Editing a nanobody against a Pseudoflavonifractor DUF4180 protein

The starting design is a 117-residue nanobody modelled against a DUF4180 domain-containing protein from Pseudoflavonifractor. Nothing here is measured: every structure and outcome is a computational prediction.

Target: MFETVTKNGRVLALIPADRTIPDGDAALELAVSARYETDSARLVISKECFPPEFFWLSTGLAGEILQKWTNYGFRAAIFGDFSAYTEVSKSLRDFIYECNRGTAVFFVPTRQEAEERLSQV

Starting binder: EVQLVESGGGLVQPGGSLRLSCVGSGRTISQYYMGWYRQAPGQEPEFLARIGSSGSTRYADSVKGRFTISRDLAKSTVYLQMDYLKPEDTAVYYCNAWRPGVNGNAWGQGTQVTVSS

Predicted structure:
């Protein structure tokens, strides 16, 4: 069961922080379930839902997951403290910077900011 | 909190095999996505393999076909079978237990694998 928030006229699906997103198939299944229950393709997700390898771009996991979501018309905002990864990975810093300049996927520090950013696109 | 202890590392010749073990205690490993990473000096950690709570597996491209992750839930142990070892496989190998939540990300102390003639 997914909770919702409506902001700026857009319904946002709140993903429970105990859900696991270990690969692209799980990511798509979760997104489709959320859309079915909430009529929203806008997903607010804690970074805790992802295994550590998501944040190492060379694993391909981030690309796999985000490609599934964007290909199927979903938008996502992932919130949390990414500093343990961004302090040691320039590629992740650059990736997050470019994602945040777009409209499909955001990486932000807080749930509130995730809701704001996702509601504006 | 799960505690992880790796073993099975050592010195091996190129082309050889090793099986690493990771014993979990404190909590059953069935609650976790268990995995293996490695790190060579001066390099970023490299993800190798993950086995999910359902038993599904994922491998890094660099080790597909050579490395196999498996587990024995009765022994609270996850394994990494490493075949056709190359000098570039030399690293400290770390076991990882992951699940969402406060105590959901645990690492072992690592075991050294050295591939050299």
């Amino acid at each position: 069961m997914f909770e919702t928030v409506t902001k700026n006229g857009r319904v946002l699906a709140l993903i429970p922080a105990d859900r696991t997103i270990p690969d692209g198939d799980a990511a798509l299944e979760l997104a489709v379930s959320a859309r079915y229950e909430t009529d929203s393709a806008r997903l607010v997700i804690s970074k805790e839902c992802f295994p550590p390898e998501f944040f190492w771009l060379s694993t391909g996991l981030a690309g796999e997951i985000l490609q599934k979501w964007t290909n199927y018309g979903f938008r996502a905002a992932i919130f949390g403290d990414f500093s343990a990864y961004t302090e040691v990975s320039k590629s992740l810093r650059d990736f997050i910077y470019e994602c945040n300049r777009g409209t499909a996927v955001f990486f932000v520090p807080t749930r509130q900011e995730a809701e704001e950013r996702l509601s504006q696109v | 909190e799960v505690q992880l202890v790796e073993s099975g590392g050592g010195l091996v010749q190129p082309g050889g095999s090793l099986r690493l073990s990771c014993v979990g205690s404190g909590r059953t490993i069935s609650q976790y996505y268990m995995g293996w990473y490695r790190q060579a000096p001066g390099q970023e950690p490299e993800f190798l393999a993950r086995i999910g709570s359902s038993g599904s597996t994922r491998y890094a491209d660099s080790v597909k076909g050579r490395f196999t992750i498996s587990r024995d839930l009765a022994k609270s142990t996850v394994y990494l079978q490493m075949d056709y070892l190359k000098p570039e496989d030399t690293a400290v190998y770390y076991c990882n237990a992951w699940r969402p939540g406060v105590n959901g990300n645990a690492w072992g102390q690592g075991t050294q694998v050295t591939v050299s003639s």

Residues are numbered sequentially along each chain, without an antibody scheme. The binder's Y33, in CDR1, lies against target T20 and P22 and hydrogen-bonds to T20. CDR2 supplies salt bridges from R50 to target E53 and from R58 to target E64. In CDR3, W98 rests on target T20 and the stretch from C49 to P52, while P100 meets target D18 and T20. Framework residues Y37, P45, F47 and W107 together cover target P52, E53, W56 and T59.

Each variant edits the binder and is compared with the parent sequence, meaning the best design so far.

1. Problem: In which direction does R50Y push predicted binding? Solution: Sharply downward. In the parent sequence, this CDR2 arginine forms a salt bridge with target E53, whereas the variant has no reliable placement on the target. Tyrosine is neutral, so losing the charge pair is a likely cause.

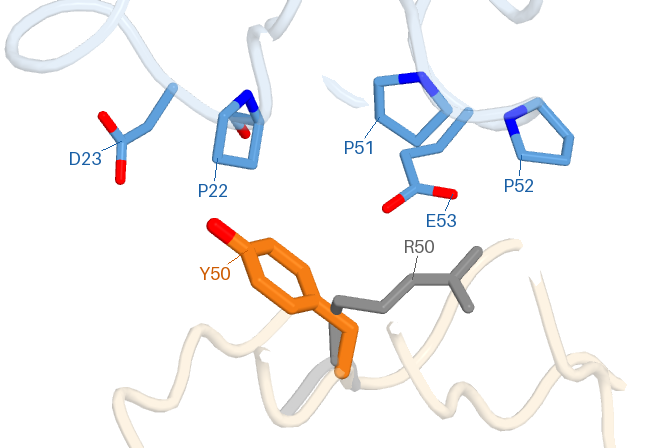
R50Y laid onto the parent's pose near target P51, P52 and E53, with the old side chain gray, the new one orange and target residues blue. In every panel, a dashed line is a polar contact in that particular model; the text follows the consensus of the predictions, so the two can differ.

2. Problem: Is N105W a predicted upgrade over the parent sequence? Solution: No, it is a large downgrade. N105, in CDR3, only grazes target P52, and with tryptophan the model cannot settle on a complex. So light a contact explains little, though the bulky ring may not fit here.

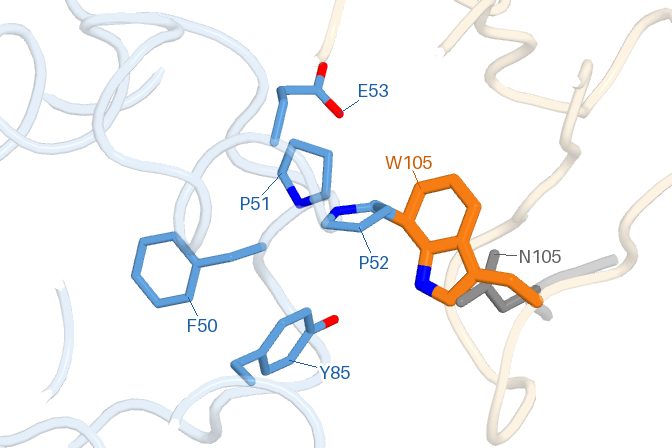
N105W near target F50, P51, P52 and E53.

3. Problem: How does P100Y+G101N alter the modelled interaction? Solution: It is greatly diminished. Within CDR3, P100 lies against target D18 and T20, and G101 brushes target E48. The variant's position is uncertain. Both edits add bulk and could reshape the loop, but their effects cannot be separated.

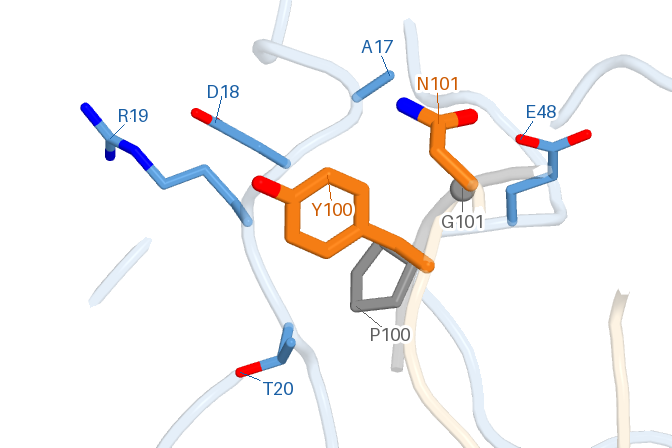
P100Y+G101N near target D18, T20 and E48.

4. Problem: Does Y33R+P100A gain or lose predicted affinity? Solution: It loses a great deal, and no dependable binding mode emerges. The edits remove both the aromatic ring lying on target T20 and P22 and the proline beside target D18. Either could be responsible.

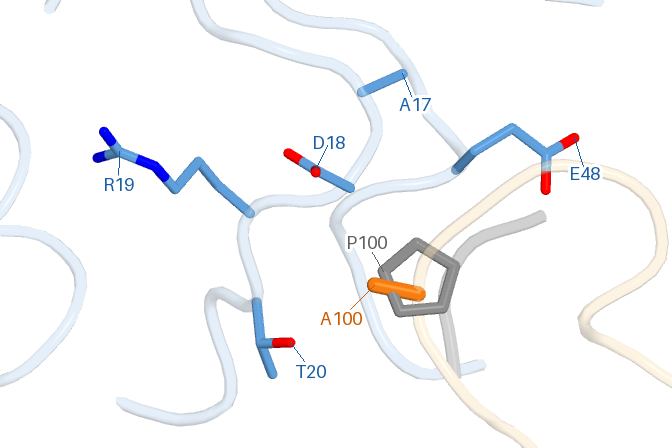
P100A near target D18, R19 and T20.

5. Problem: Which way does R58Y+N105S move computed binding? Solution: Far downward. Binder R58 pairs with target E64, leans on L61 and hydrogen-bonds to the T59 backbone, while binder N105 only skims target P52. The variant cannot be placed with confidence. The missing arginine is the stronger suspect, although this pair does not isolate it.

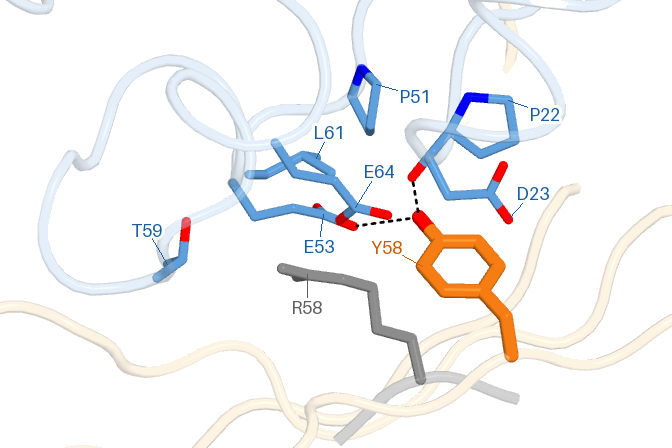
R58Y near target T59, L61 and E64.

6. Problem: Is R50G expected to improve on the parent sequence? Solution: No, it is a major downgrade. Glycine has no side chain to reach target E53, and the complex becomes ill-defined. With a large and a tiny neutral replacement both faring badly, the arginine's charge probably matters more than the space it fills.

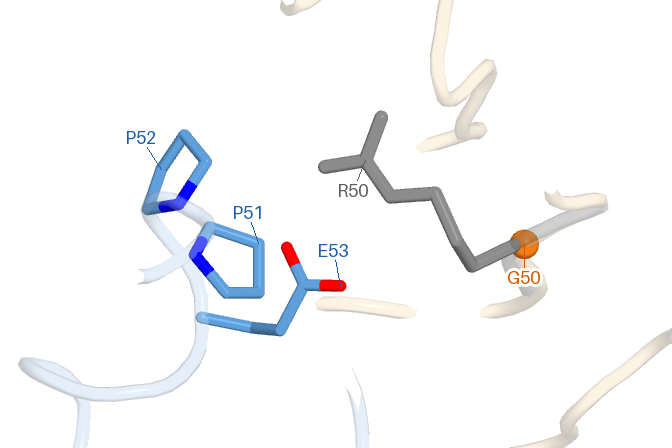
R50G laid onto the parent's pose near target P51, P52 and E53.

7. Problem: What does Y33K do to the predicted interaction? Solution: It diminishes it. Lysine still touches target T20 but gives up tyrosine's hydrogen bond there and its contact with target P22. Binder W98 also loses its hydrogen bond to the target F50 backbone. A flexible, charged chain seems a poor substitute for a flat ring against proline.

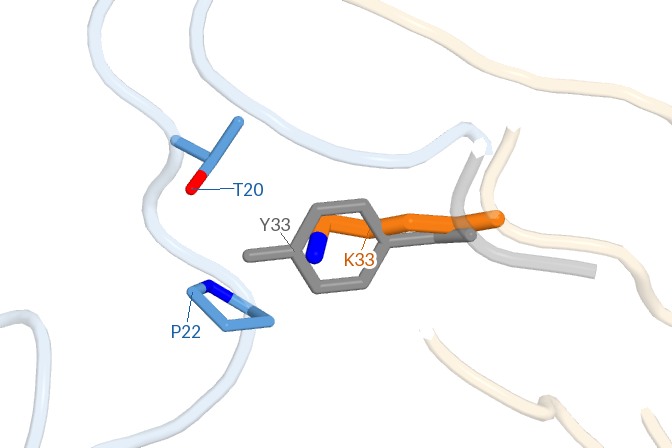
Y33K beside target T20 and P22.

8. Problem: Is affinity predicted to rise or fall with Y33S? Solution: It falls steeply, leaving no trustworthy pose. Serine retains a hydroxyl but is probably too short to cover target T20 and P22 as tyrosine does. This again suggests that the ring matters.

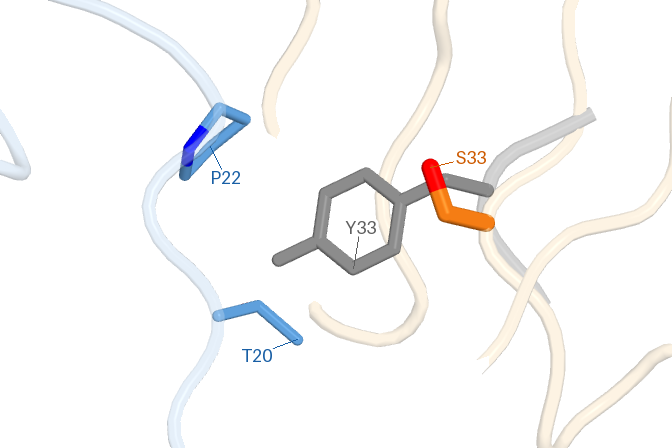
Y33S near target T20 and P22.

9. Problem: In which direction does R58Q+N105S push modelled binding? Solution: Strongly downward, with the binder's placement unresolved. Glutamine can form hydrogen bonds but cannot reproduce arginine's salt bridge to target E64. That may explain the drop, though the accompanying serine near target P52 could contribute.

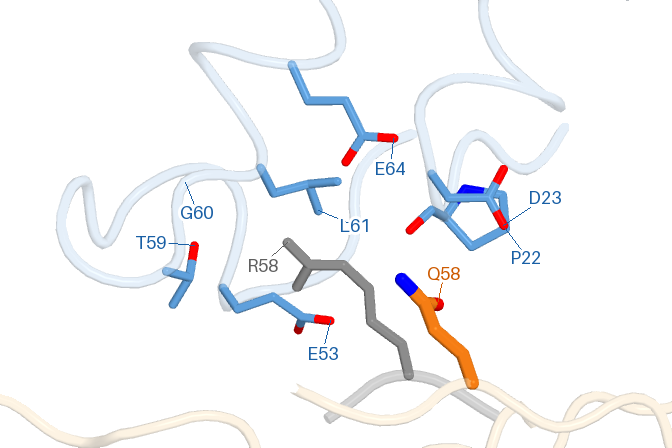
R58Q near target T59, L61 and E64.

10. Problem: Is R58G+N96L a predicted step up from the parent sequence? Solution: No, it is a long step down, and the model finds no convincing arrangement. Glycine removes the side chain that reaches target T59, L61 and E64, while leucine replaces a CDR3 asparagine in faint contact with target P52. The share due to each edit is unknown.

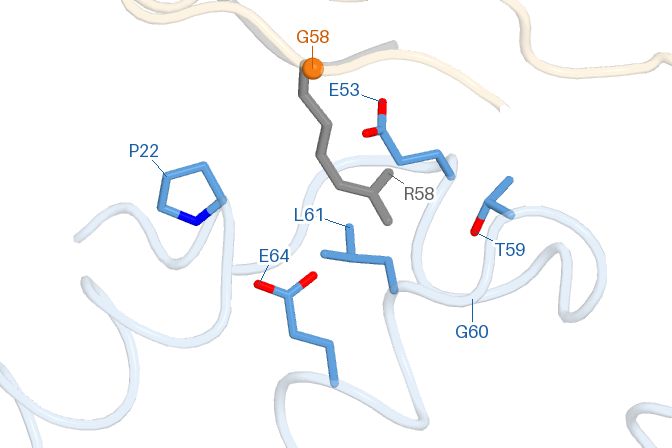
R58G near target T59, L61 and E64.

11. Problem: How does R50Y+N105R change the computed interaction? Solution: It is severely diminished, again without a reliable complex. R50Y alone already has this effect, and an arginine at binder position 105, near target P52, does not make up for the missing partner of target E53.

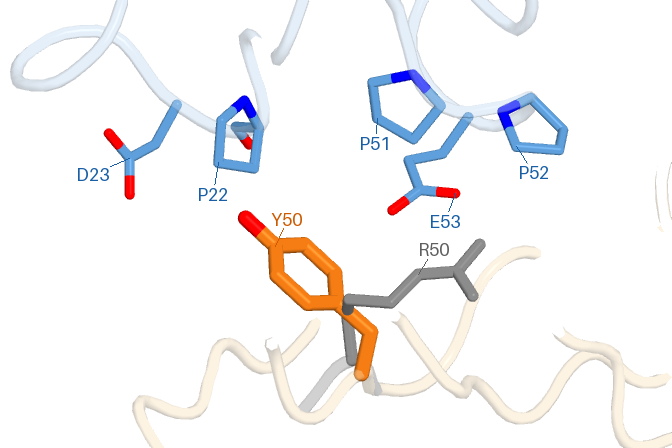
R50Y laid onto the parent's pose near target P52 and E53.

12. Problem: Does P100S+V102A gain or lose predicted affinity? Solution: It gains affinity. Serine gives up proline's contact with target T20 but stays against target D18 and hydrogen-bonds to its backbone. V102 has no lasting target contact, whereas the backbone of A102 hydrogen-bonds to target E48, and binder G101 gains a backbone-to-backbone bond with E48 too. Together, the smaller residues may let CDR3 settle closer. This variant becomes the parent sequence.

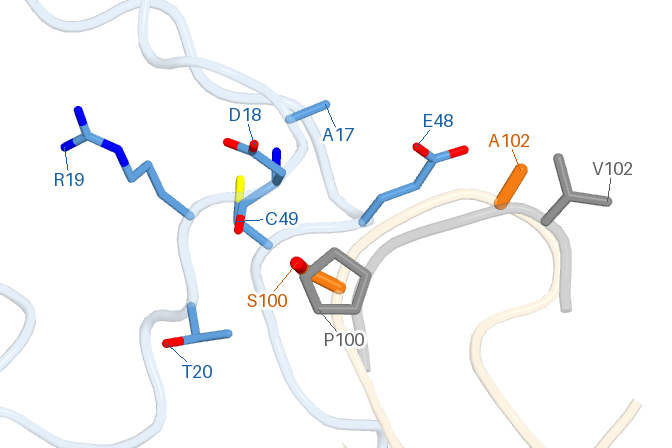
P100S+V102A near target D18, T20 and E48.

13. Problem: Which way does T57L shift expected binding? Solution: Upward. Neither threonine nor leucine at this CDR2 position keeps a steady contact with the target, so the contacts do not explain the gain. L57 is carried forward in the new parent sequence.

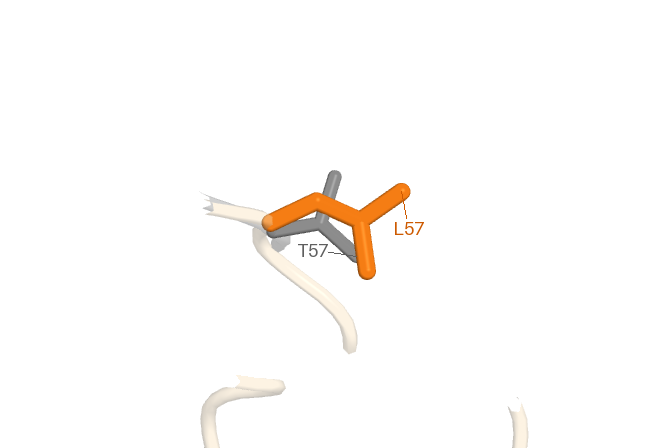
T57L, with no target residue close enough to be drawn.

14. Problem: Is Y33F+S100G a predicted upgrade over the parent sequence? Solution: Yes, it is an upgrade. Y33 no longer hydrogen-bonds to target T20 in this parent, and phenylalanine preserves its ring contacts with target T20 and P22. Glycine trades serine's bond to target D18 for light contact with target A17 through T20 and E48, while binder W98 now reaches target P22. A closer fit is plausible, but neither edit can be credited alone. Both are carried forward.

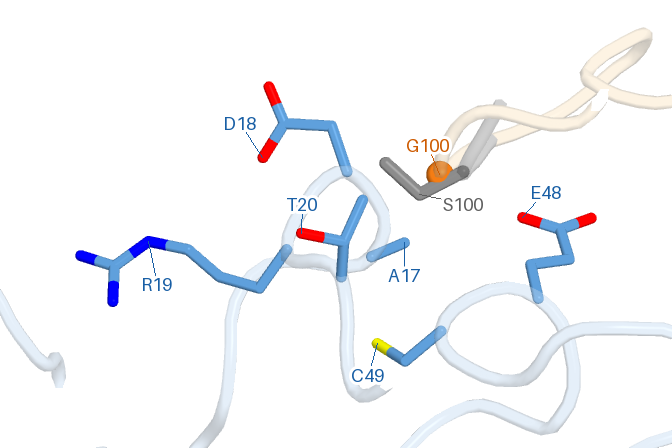
S100G near target A17, D18, T20 and E48.

15. Problem: How does N96V+G100I affect the modelled interaction? Solution: It is greatly diminished, and the binder's position becomes uncertain. Branched side chains replace an asparagine grazing target P52 and a glycine skirting the target's A17 to T20 loop. Isoleucine may crowd that loop, but valine could also be at fault.

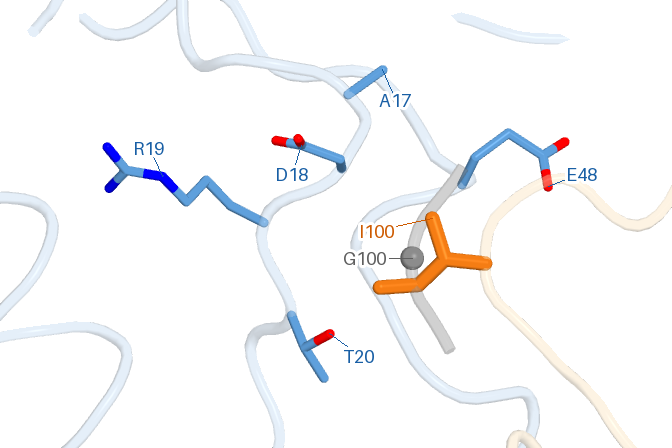
G100I near target A17, D18, T20 and E48.

16. Problem: Is R58L predicted to gain or lose affinity? Solution: It loses heavily. In this parent sequence, arginine lies along target L61 and forms a salt bridge with target E64; leucine holds no lasting contact with either. This single edit supports the inference from the earlier pairs that the position needs arginine's reach and charge.

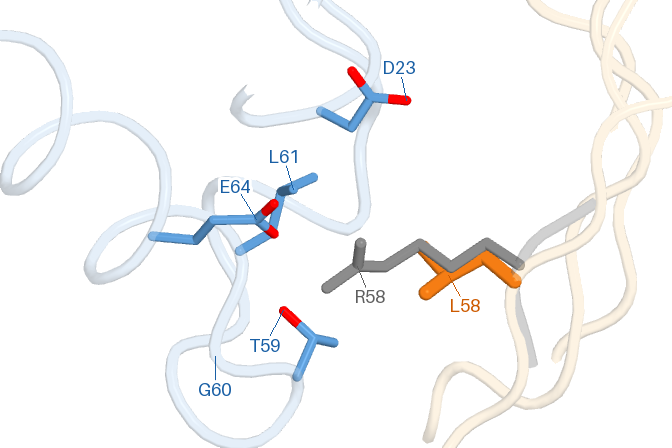
R58L near target T59, L61 and E64.

17. Problem: In which direction does G101Y push computed binding? Solution: Downward. The glycine's backbone hydrogen-bonds to the backbones of target A17 and E48. Tyrosine keeps the A17 bond and adds contact with target D18, but loses the E48 bond. Binder W98 also parts from target P22, and binder N105 from target P52, suggesting that the ring displaces CDR3.

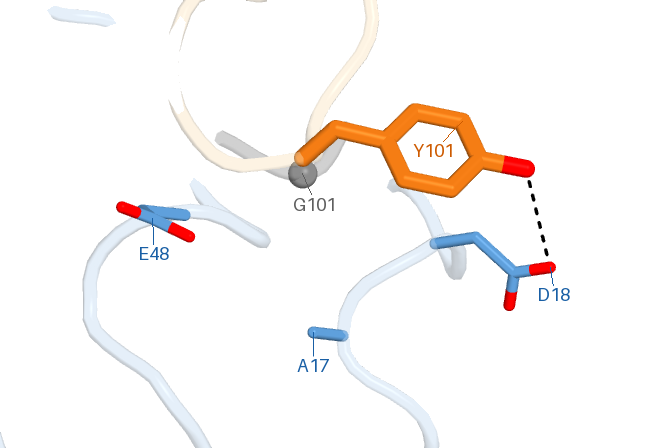
G101Y near target A17, D18 and E48.

18. Problem: Is A102L expected to improve on the parent sequence? Solution: No, it is a sideways move. Both residues hydrogen-bond to target E48 through their backbone, which may be why the larger side chain makes little difference. The parent sequence keeps A102.

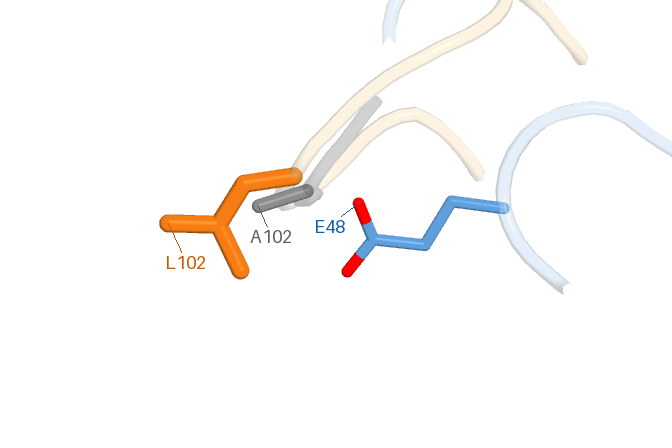
A102L beside target E48.

The best design overall is variant 14, which differs from the start by Y33F+T57L+P100G+V102A. Its interface is modelled with confidence, and it is predicted to bind far better than the starting design.

Final binder: EVQLVESGGGLVQPGGSLRLSCVGSGRTISQYFMGWYRQAPGQEPEFLARIGSSGSLRYADSVKGRFTISRDLAKSTVYLQMDYLKPEDTAVYYCNAWRGGANGNAWGQGTQVTVSS

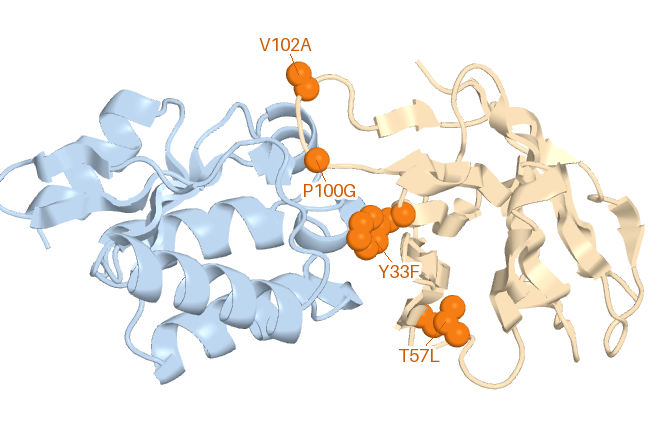
The whole final complex, with the target pale blue, the binder pale orange and side chains that differ from the start shown as orange spheres.

Against this target, the predictions favor arginines at binder positions 50 and 58, facing the acidic E53 and E64; every variant replacing either fares far worse. They also favor an aromatic ring at binder position 33 over target T20 and P22, with no apparent need for a hydroxyl. Binder W98 covers target T20, P22 and F50 through P52, while framework residues Y37, E44, P45, F47 and W107 line target P52, E53, W56 and T59. These positions are never edited, so their preferences remain untested.

In CDR3, the predictions favor small residues at 100 and glycine at 101, apparently letting the binder's backbone bond to target A17 and E48. Position 102 accepts alanine or leucine, and leucine at 57 helps for unexplained reasons. The changes to avoid are neutral replacements for either arginine, lysine or serine at 33, large rings at 101 or 105 and, less certainly, bulky side chains at 100.